Scientist: The target is a YfiR family protein from Pseudomonadota.

Target sequence: MKHRAPRTGPSLLLRLRRCGLAFLVAGVMPLHAAPPGELEAKIKAAYVFHIIKFVDWPNLPADTLHLCVAGSDGVTLLLGDLAGKQIKDRALKVDNDGSFDPSQCQVLYLGRPDRRWPELQAKLRGQAVLTVSDQDGFARGGGIVGLYPEGGKIKLEINPDAARSANLRISAKLLELARTVP

Starting binder: MKRLIEFIKEKNPKTEEEREEVAQEYRKEFPDDEDADNVEGLLGVAAFAQALGDDNAAEFFEEQ

Modelled complex:
């Protein structure tokens, strides 16, 4: 009358060691969501700069492109250095002090940690504002251009319906380089 | 950063295969360079600008 179930043999213990090894490898990957290193932030800011060159604001009469910056991270700091640079026939004006008027923006960059995207999205409805962020799922959440890491590179995700709703024209070349959301 | 940017401009890689070779060559030639950890990122910017037809892929990184 003994409840005798054989315990697992040494081979099961060996398989658990292999599974533990896989967890150790995964645990070695960078864990913290700290701000990107100085070089990574420069790379992301460079992507933003080049992206702006390949978007068209068909109804914009001014000689100035207003880049509004929300949040505070390494990228947002570096975007301030773009002030006065020429993009086509327009000079960049950068508003990164947190008090910008959304109706004046042609580009809005949302840095981390900024949770205001749903509120800003509602305020920007129908306005010709190129929205850009490296926040997770930004393009899927109604933003226009999301930056995401893949294979040691920065990749783009673009929401073409969001761009069309904003009356923005994204170049075909830029669209070809991005993953598009449905 | 300046050295890595100039290295990429000199090598002027046009394909992903060539970019991988440039990354390996930079790491081998300058193994103690802090920028070596980000060589793929800068090559990615250069490839992105090239694919767009941007005449100055390094413009953001240029001083003044």
């Amino acid at each position: 009358m003994k409840h005798r179930a054989p315990r697992t043999g040494p081979s099961l213990l060996l398989r658990l060691r292999r599974c533990g090894l896989a967890f150790l490898v995964a645990g070695v990957m960078p864990l913290h969501a700290a701000p990107p290193g100085e070089l990574e932030a420069k790379i992301k800011a460079a992507y933003v700069f080049h992206i702006i060159k390949f978007v068209d604001w068909p109804n914009l009469p001014a000689d100035t492109l207003h880049l509004c910056v929300a949040g505070s991270d390494g990228v947002t700091l570096l975007l301030g250095d773009l002030a006065g640079k020429q993009i086509k026939d327009r000079a960049l004006k950068v508003d990164n002090d947190g008090s910008f008027d959304p109706s004046q923006c042609q580009v809005l960059y949302l840095g981390r940690p900024d949770r205001r995207w749903p509120e800003l999205q509602a305020k920007l409805r129908g306005q010709a504002v190129l929205t850009v962020s490296d926040q997770d799922g930004f393009a899927r959440g109604g933003g226009i251009v999301g930056l995401y890491p893949e294979g040691g590179k920065i990749k783009l995700e673009i929401n073409p319906d969001a761009a069309r709703s904003a009356n923005l024209r994204i170049s075909a070349k830029l669209l070809e380089l991005a993953r598009t959301v449905p | 950063m300046k050295r890595l940017i100039e290295f990429i401009k000199e090598k002027n890689p046009k394909t992903e295969e060539e970019r991988e070779e440039v990354a390996q060559e930079y790491r081998k030639e300058f193994p103690d360079d802090e920028d070596a950890d980000n060589v793929e990122g800068l090559l990615g910017v250069a490839a992105f600008a090239q694919a767009l037809g941007d005449d100055n892929a390094a413009e953001f990184f240029e001083e003044q």

All structures and changes in binding discussed here are predictions, not measurements.

What comes of mutating the binder's glutamate 40 to aspartate, glycine 41 to alanine and aspartate 54 to valine?

Colleague: The result is far superior by the score and becomes the working design. In helix 3, Asp40 settles against the target's Gly152, and Ala41 hydrogen-bonds to that glycine, backbone to backbone. In the following loop, Val54 gives up polar bonds to the target's His50 and Lys53 but still touches its Phe54, a suitable neighbour for a hydrophobic residue. The binder also shifts, and no single mutation can take the credit.

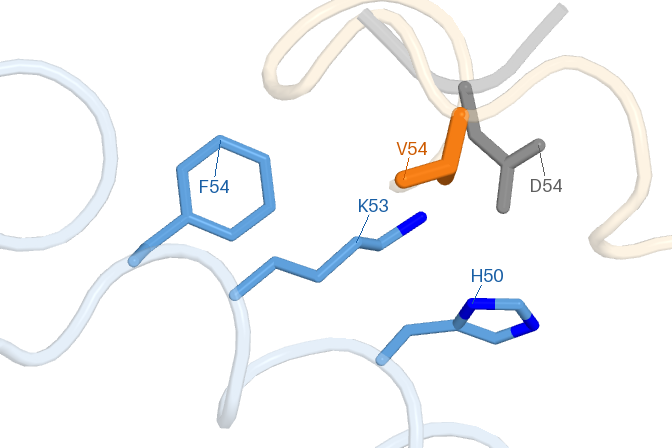
Aspartate 54 to valine near the target's His50, Lys53 and Phe54, with the old side chain gray, the new one orange and target residues blue. Here and below, any dashes link polar atoms that lie close in one sampled model; the discussion ignores those that don't recur across predictions.

Scientist: What about asparagine 38 to glycine?

Colleague: The modelled interaction gets much weaker. Asn38, in helix 3, rested on the target's Leu39, and the variant cannot be placed reliably. Glycine may both remove that contact and loosen the helix.

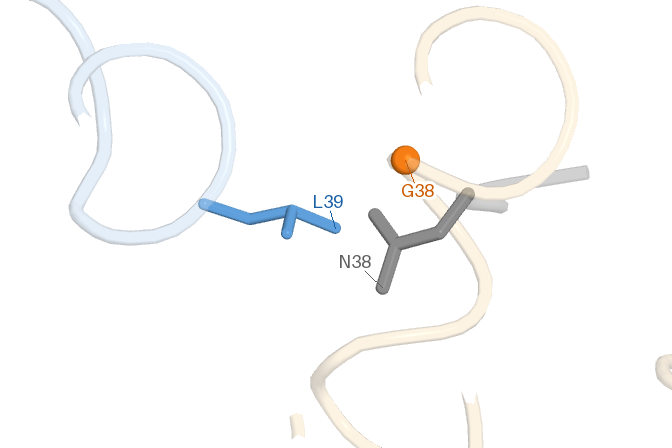
Asparagine 38 to glycine beside the target's Leu39.

Scientist: Methionine 1 to valine, aspartate 40 to glutamate and glutamine 64 to arginine?

Colleague: That is predicted to bind far worse. The binder's two ends lose their hold, position 1 on the target's Leu39 and position 64 on its Lys42, which might repel an arginine. Glu40 still reaches the target's Gly152.

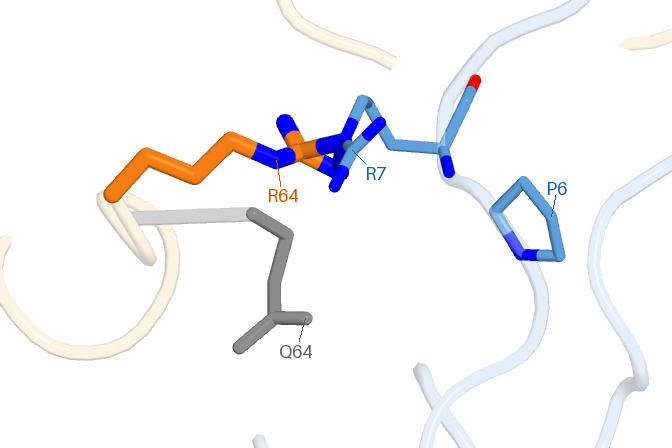
Glutamine 64 to arginine, with the target's Pro6 and Arg7.

Scientist: Glutamate 34 to threonine, phenylalanine 48 to leucine and glutamate 62 to alanine?

Colleague: The predicted effect is strongly negative, and no dependable binding position emerges. Neither glutamate had a lasting contact, whereas Phe48 in helix 3 lay against the target's Tyr47, His50, Ile51 and Leu177. Leucine may underfill that largely hydrophobic site, though it is not tested alone.

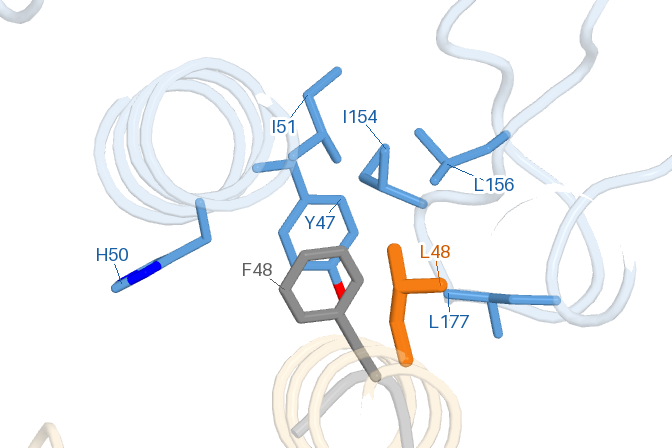
Phenylalanine 48 to leucine among the target's Tyr47, His50, Ile51 and Leu177.

Scientist: How do glutamate 16 to serine and valine 45 to glutamate fare?

Colleague: They are predicted to be very damaging, leaving the binder's placement uncertain. Glu16 in helix 2 only grazed the target's Lys153. Val45 sat on the target's Ile43, with a backbone hydrogen bond to its Tyr47, and burying a charge there would plausibly be costly.

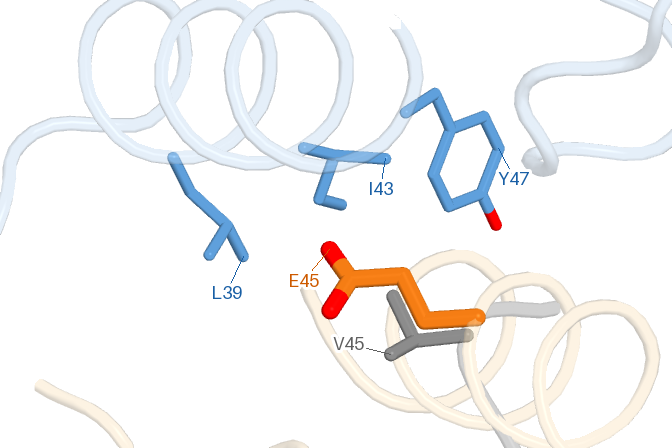
Valine 45 to glutamate near the target's Leu39, Ile43 and Tyr47.

Scientist: And alanine 57 to proline?

Colleague: It is inferior by the score. A faint contact with the target's His50 disappears and the binder moves. Proline lacks a backbone amide hydrogen and may disturb helix 4.

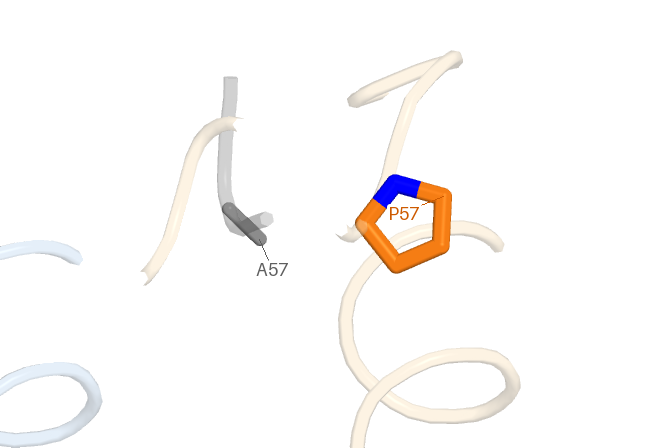
Alanine 57 to proline, with no target residue close enough to draw.

Scientist: Proline 31 to asparagine, aspartate 40 to tyrosine and valine 45 to alanine?

Colleague: Predicted binding is much worse. Loop position 31 stays clear of the target, and Tyr40 only brushes its Gly152 and Lys153. Ala45 keeps the target's Ile43 but loses the bond to Tyr47. As the binder shifts, some contacts form, but its Leu52 and Val54 leave the target's Leu174 and Phe54, respectively, which may outweigh them.

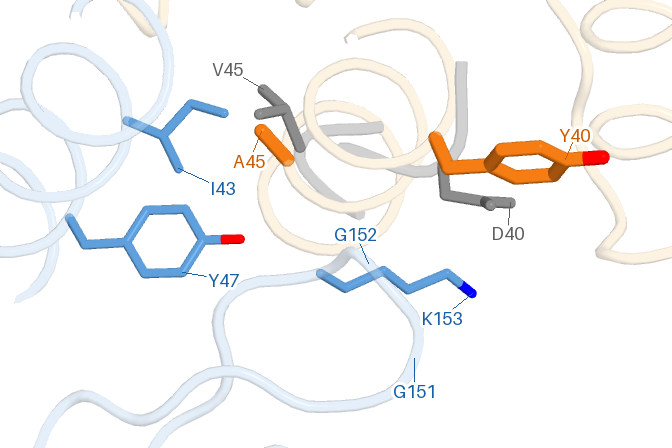
Valine 45 to alanine and aspartate 40 to tyrosine, with the target's Ile43, Tyr47, Gly152 and Lys153.

Scientist: Alanine 41 to tryptophan, asparagine 56 to glutamate and glutamine 64 to tyrosine?

Colleague: This is far inferior by the score, with no trustworthy arrangement of the complex. Asn56 hardly met the target's His50, and Gln64 leaned on its Lys42. Ala41 was close enough to bond with the target's backbone at Gly152, so tryptophan may not fit.

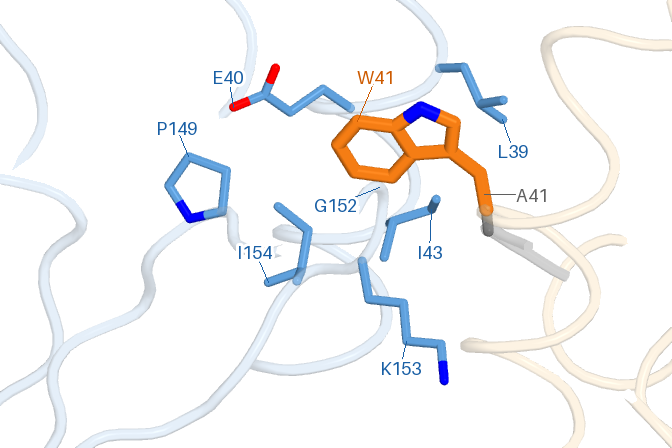
Alanine 41 to tryptophan near the target's Ile43, Gly152 and Lys153.

Scientist: Aspartate 40 to tyrosine, now with phenylalanine 60 to valine and glutamate 63 to phenylalanine?

Colleague: The modelled interaction weakens sharply. Tyr40 still meets the target's Gly152. In helix 4, Val60 trades packing on the target's Ala46 for a backbone hydrogen bond to its His50, while Phe63 newly reaches the target's Ala46, Leu82 and Lys85. The relocated ring apparently does not compensate for the other changes.

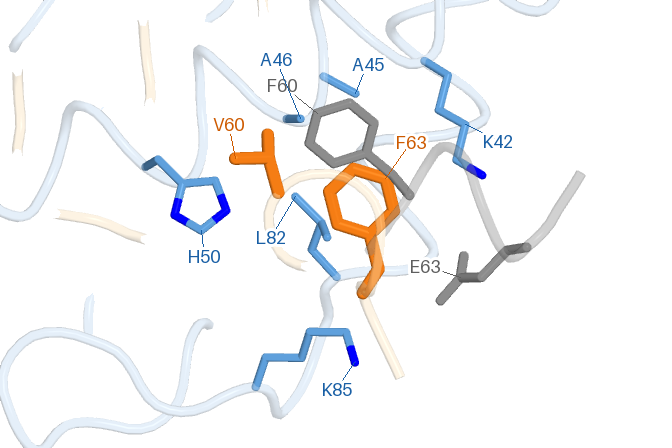
Glutamate 63 to phenylalanine and phenylalanine 60 to valine, with the target's Ala46, His50, Leu82 and Lys85.

Scientist: What about glycine 44 to aspartate and alanine 46 to isoleucine?

Colleague: The pair is predicted to be advantageous, and both join the working design. Gly44 in helix 3 offered only a backbone bond to the target's Tyr47. Asp44 lies against the target's Lys153 and forms a salt bridge with its Lys155, and the binder's shift lets Glu16 pair with Lys153. Charge matching is a likely explanation, although Ile46, which makes no lasting target contact, could help indirectly.

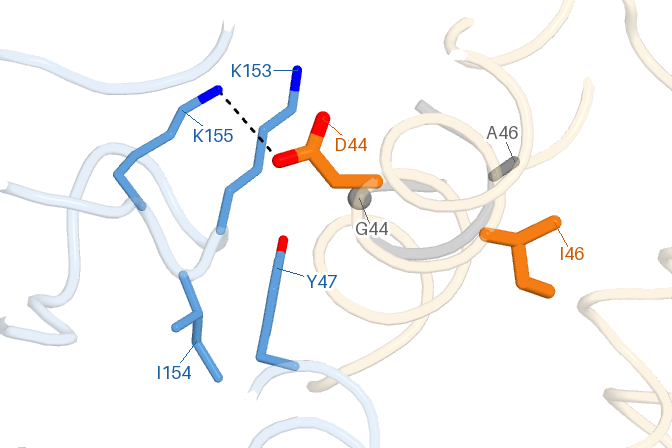
Glycine 44 to aspartate and alanine 46 to isoleucine, with the target's Tyr47, Lys153 and Lys155.

Scientist: Glutamate 34 to phenylalanine?

Colleague: Its predicted effect is strongly negative. Neither residue holds the target, so the cause seems indirect. The binder moves, losing Ala41's bond to the target's Gly152 and Asp35's contact with its Leu39, while Asp44 replaces Glu16 as the partner of the target's Lys153.

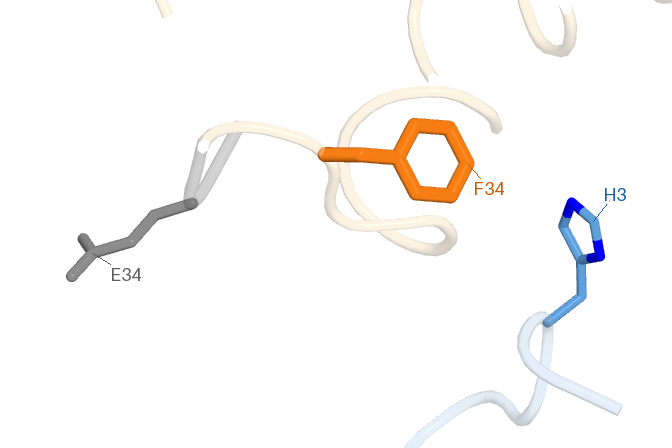
Glutamate 34 to phenylalanine, with the target's His3.

Scientist: Lysine 28 to glutamate?

Colleague: It is predicted to bind better, so the working design keeps it. This helix 2 position has no stable target contact before or after, so contacts do not explain the gain. Extra negative charge might suit the target's lysine-rich face.

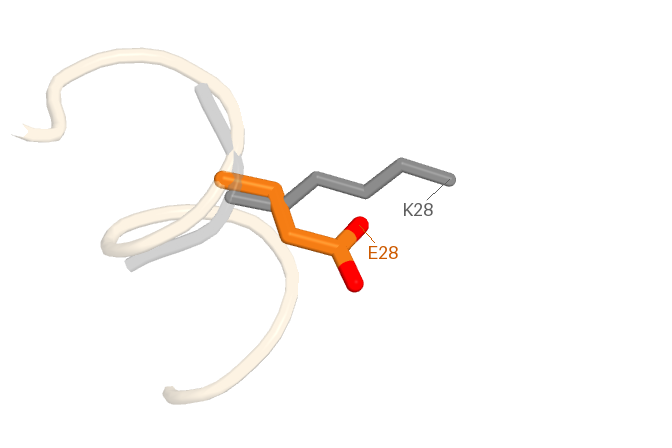
Lysine 28 to glutamate, with no target residue close enough to draw.

Scientist: Glutamate 34 to aspartate, aspartate 40 to serine and phenylalanine 60 to leucine?

Colleague: The modelled interaction gets weaker. Position 34 stays marginal, and Ser40 gains contact with the target's Lys153. Phe60 covered the target's Lys42, Ala45, Ala46, Phe49 and Leu82. Leucine keeps Ala46 and Phe49 and adds Lys85, perhaps covering the patch less well than a ring.

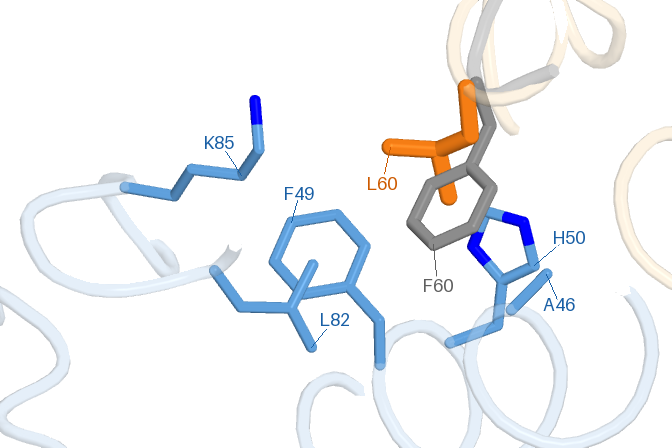
Phenylalanine 60 to leucine against the target's Ala46, Phe49, Leu82 and Lys85.

Scientist: Leucine 42 to isoleucine and glutamate 63 to arginine?

Colleague: Together they are predicted to be highly damaging. In helix 3, Ile42 keeps the target's Leu39 but loses its Ile43. Arg63, near the binder's end, breaks a salt bridge with the target's Lys85. Either loss could matter, and the binder's Met1 and Asp35 also slip off Leu39.

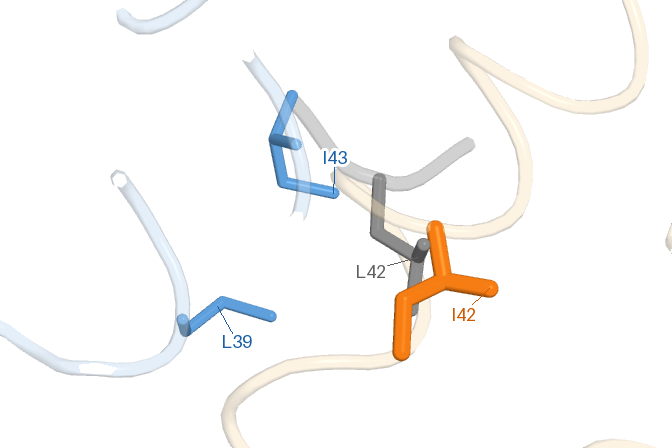
Leucine 42 to isoleucine beside the target's Leu39 and Ile43.

Scientist: Glutamate 34 to alanine and phenylalanine 61 to tyrosine?

Colleague: They are far inferior by the score, and the binder has no convincing placement. Glu34 only skimmed the target's Ala34, while Phe61 in helix 4 nestled against the target's Lys42, Ile43 and Ala46. A hydroxyl may be unwelcome there, but position 34 has proved sensitive by itself.

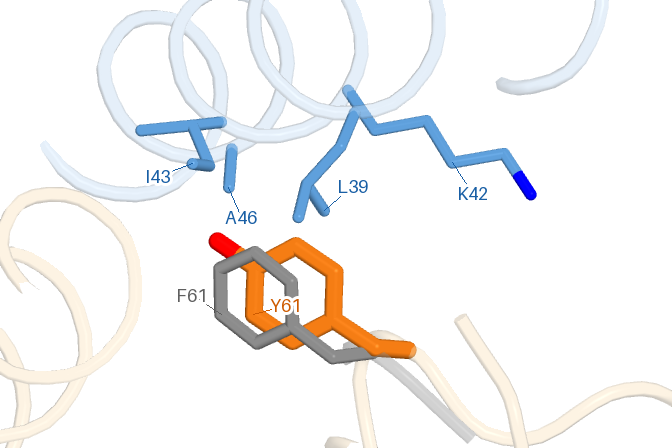
Phenylalanine 61 to tyrosine among the target's Leu39, Lys42, Ile43 and Ala46.

Scientist: Valine 45 to leucine?

Colleague: It is predicted to bind much worse. Leucine keeps the target's Ile43 and Tyr47 and adds its Ala46, but the binder's Ala49 comes off the target's His50. The site may fit valine closely, so that extra bulk strains the packing.

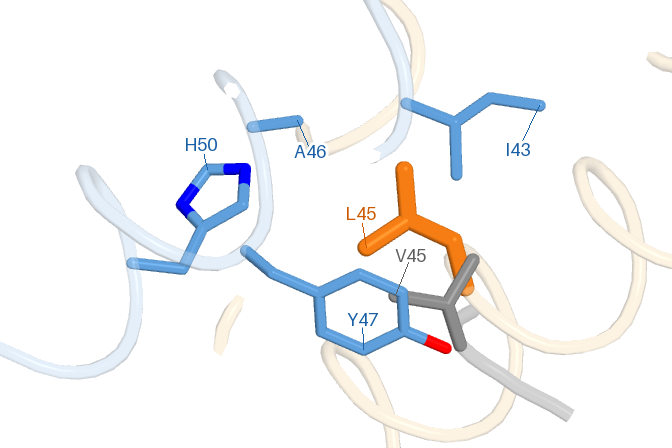
Valine 45 to leucine, with the target's Ile43, Ala46, Tyr47 and His50.

Scientist: Leucine 52 to glutamate?

Colleague: The predicted effect is negative. Leu52, late in helix 3, touched the target's Phe54, Lys173, Leu174 and Leu177. Glutamate keeps only Phe54 and adds Lys53, without a salt bridge. This patch seems to prefer a hydrophobic residue despite the lysines around it.

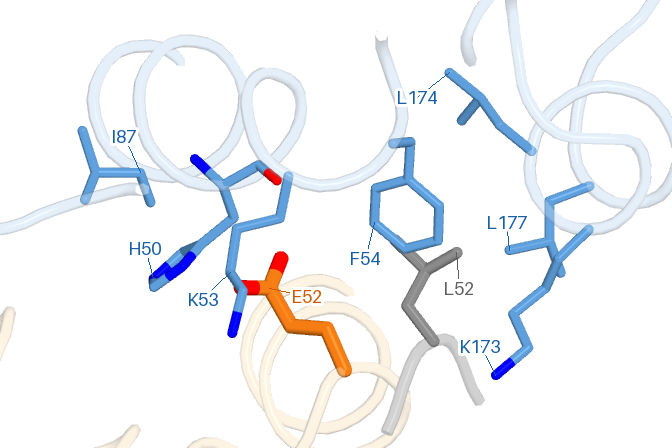
Leucine 52 to glutamate near the target's Lys53, Phe54, Lys173, Leu174 and Leu177.

Scientist: Aspartate 44 to glutamate, valine 45 to threonine and phenylalanine 48 to isoleucine?

Colleague: The modelled interaction is far weaker, and the binder docks differently. Glu44 pairs with the target's Lys53 instead of Lys155, and Thr45 hydrogen-bonds to its His50. Ile48 abandons the site around the target's Tyr47 and Ile51 for its Ala46, Phe49, Leu82 and Lys85. These similar-looking replacements seem, together, to remove what held helix 3 in place.

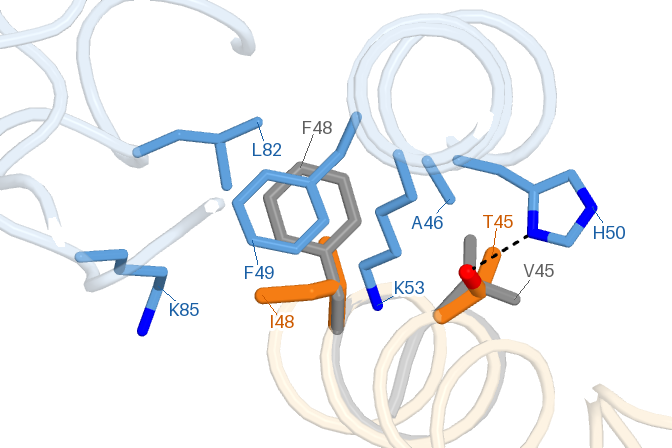
Phenylalanine 48 to isoleucine and valine 45 to threonine, with the target's Ala46, Phe49, His50 and Leu82.

Scientist: Which design is best overall?

Colleague: The working design from the step that introduced Glu28, which also carries Asp40, Ala41, Asp44, Ile46 and Val54. It is predicted to bind far better than the start, with a confidently modelled interface.

Its sequence: MKRLIEFIKEKNPKTEEEREEVAQEYREEFPDDEDADNVDALLDVIAFAQALGVDNAAEFFEEQ

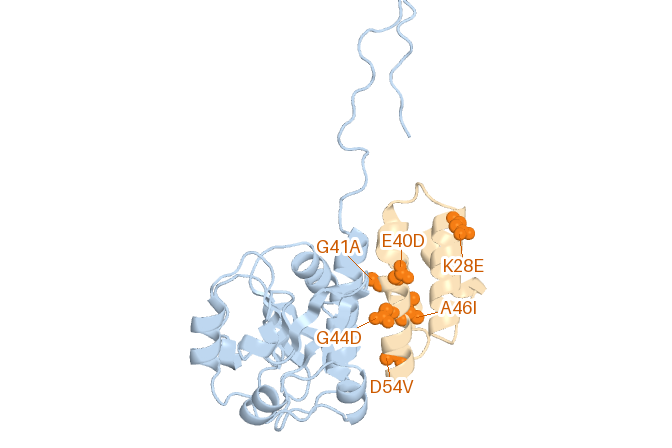
The final complex, with the target pale blue, the binder pale orange and side chains that differ from the start as orange spheres.

Scientist: So what does this target want from a binder?

Colleague: The predictions favor closely fitted hydrophobic residues on helices 3 and 4. The binder's Phe48 and Leu52 cover the target's Tyr47, Ile51, Phe54, Leu174 and Leu177. Its Leu42 and Val45 meet the target's Ile43, and its Phe60 and Phe61 flank the target's Ala46. Around this core they favor acids, with the binder's Glu16, Asp44 and Glu63 facing the target's Lys153, Lys155 and Lys85, respectively, and a small residue at 41.

They disfavor glycine at binder position 38, proline at 57, phenylalanine at 34, leucine at 45 and glutamate at 52. Replacing the binder's interface phenylalanines or reversing its charge at 63 also looks unfavorable, though that evidence comes only from combined mutations.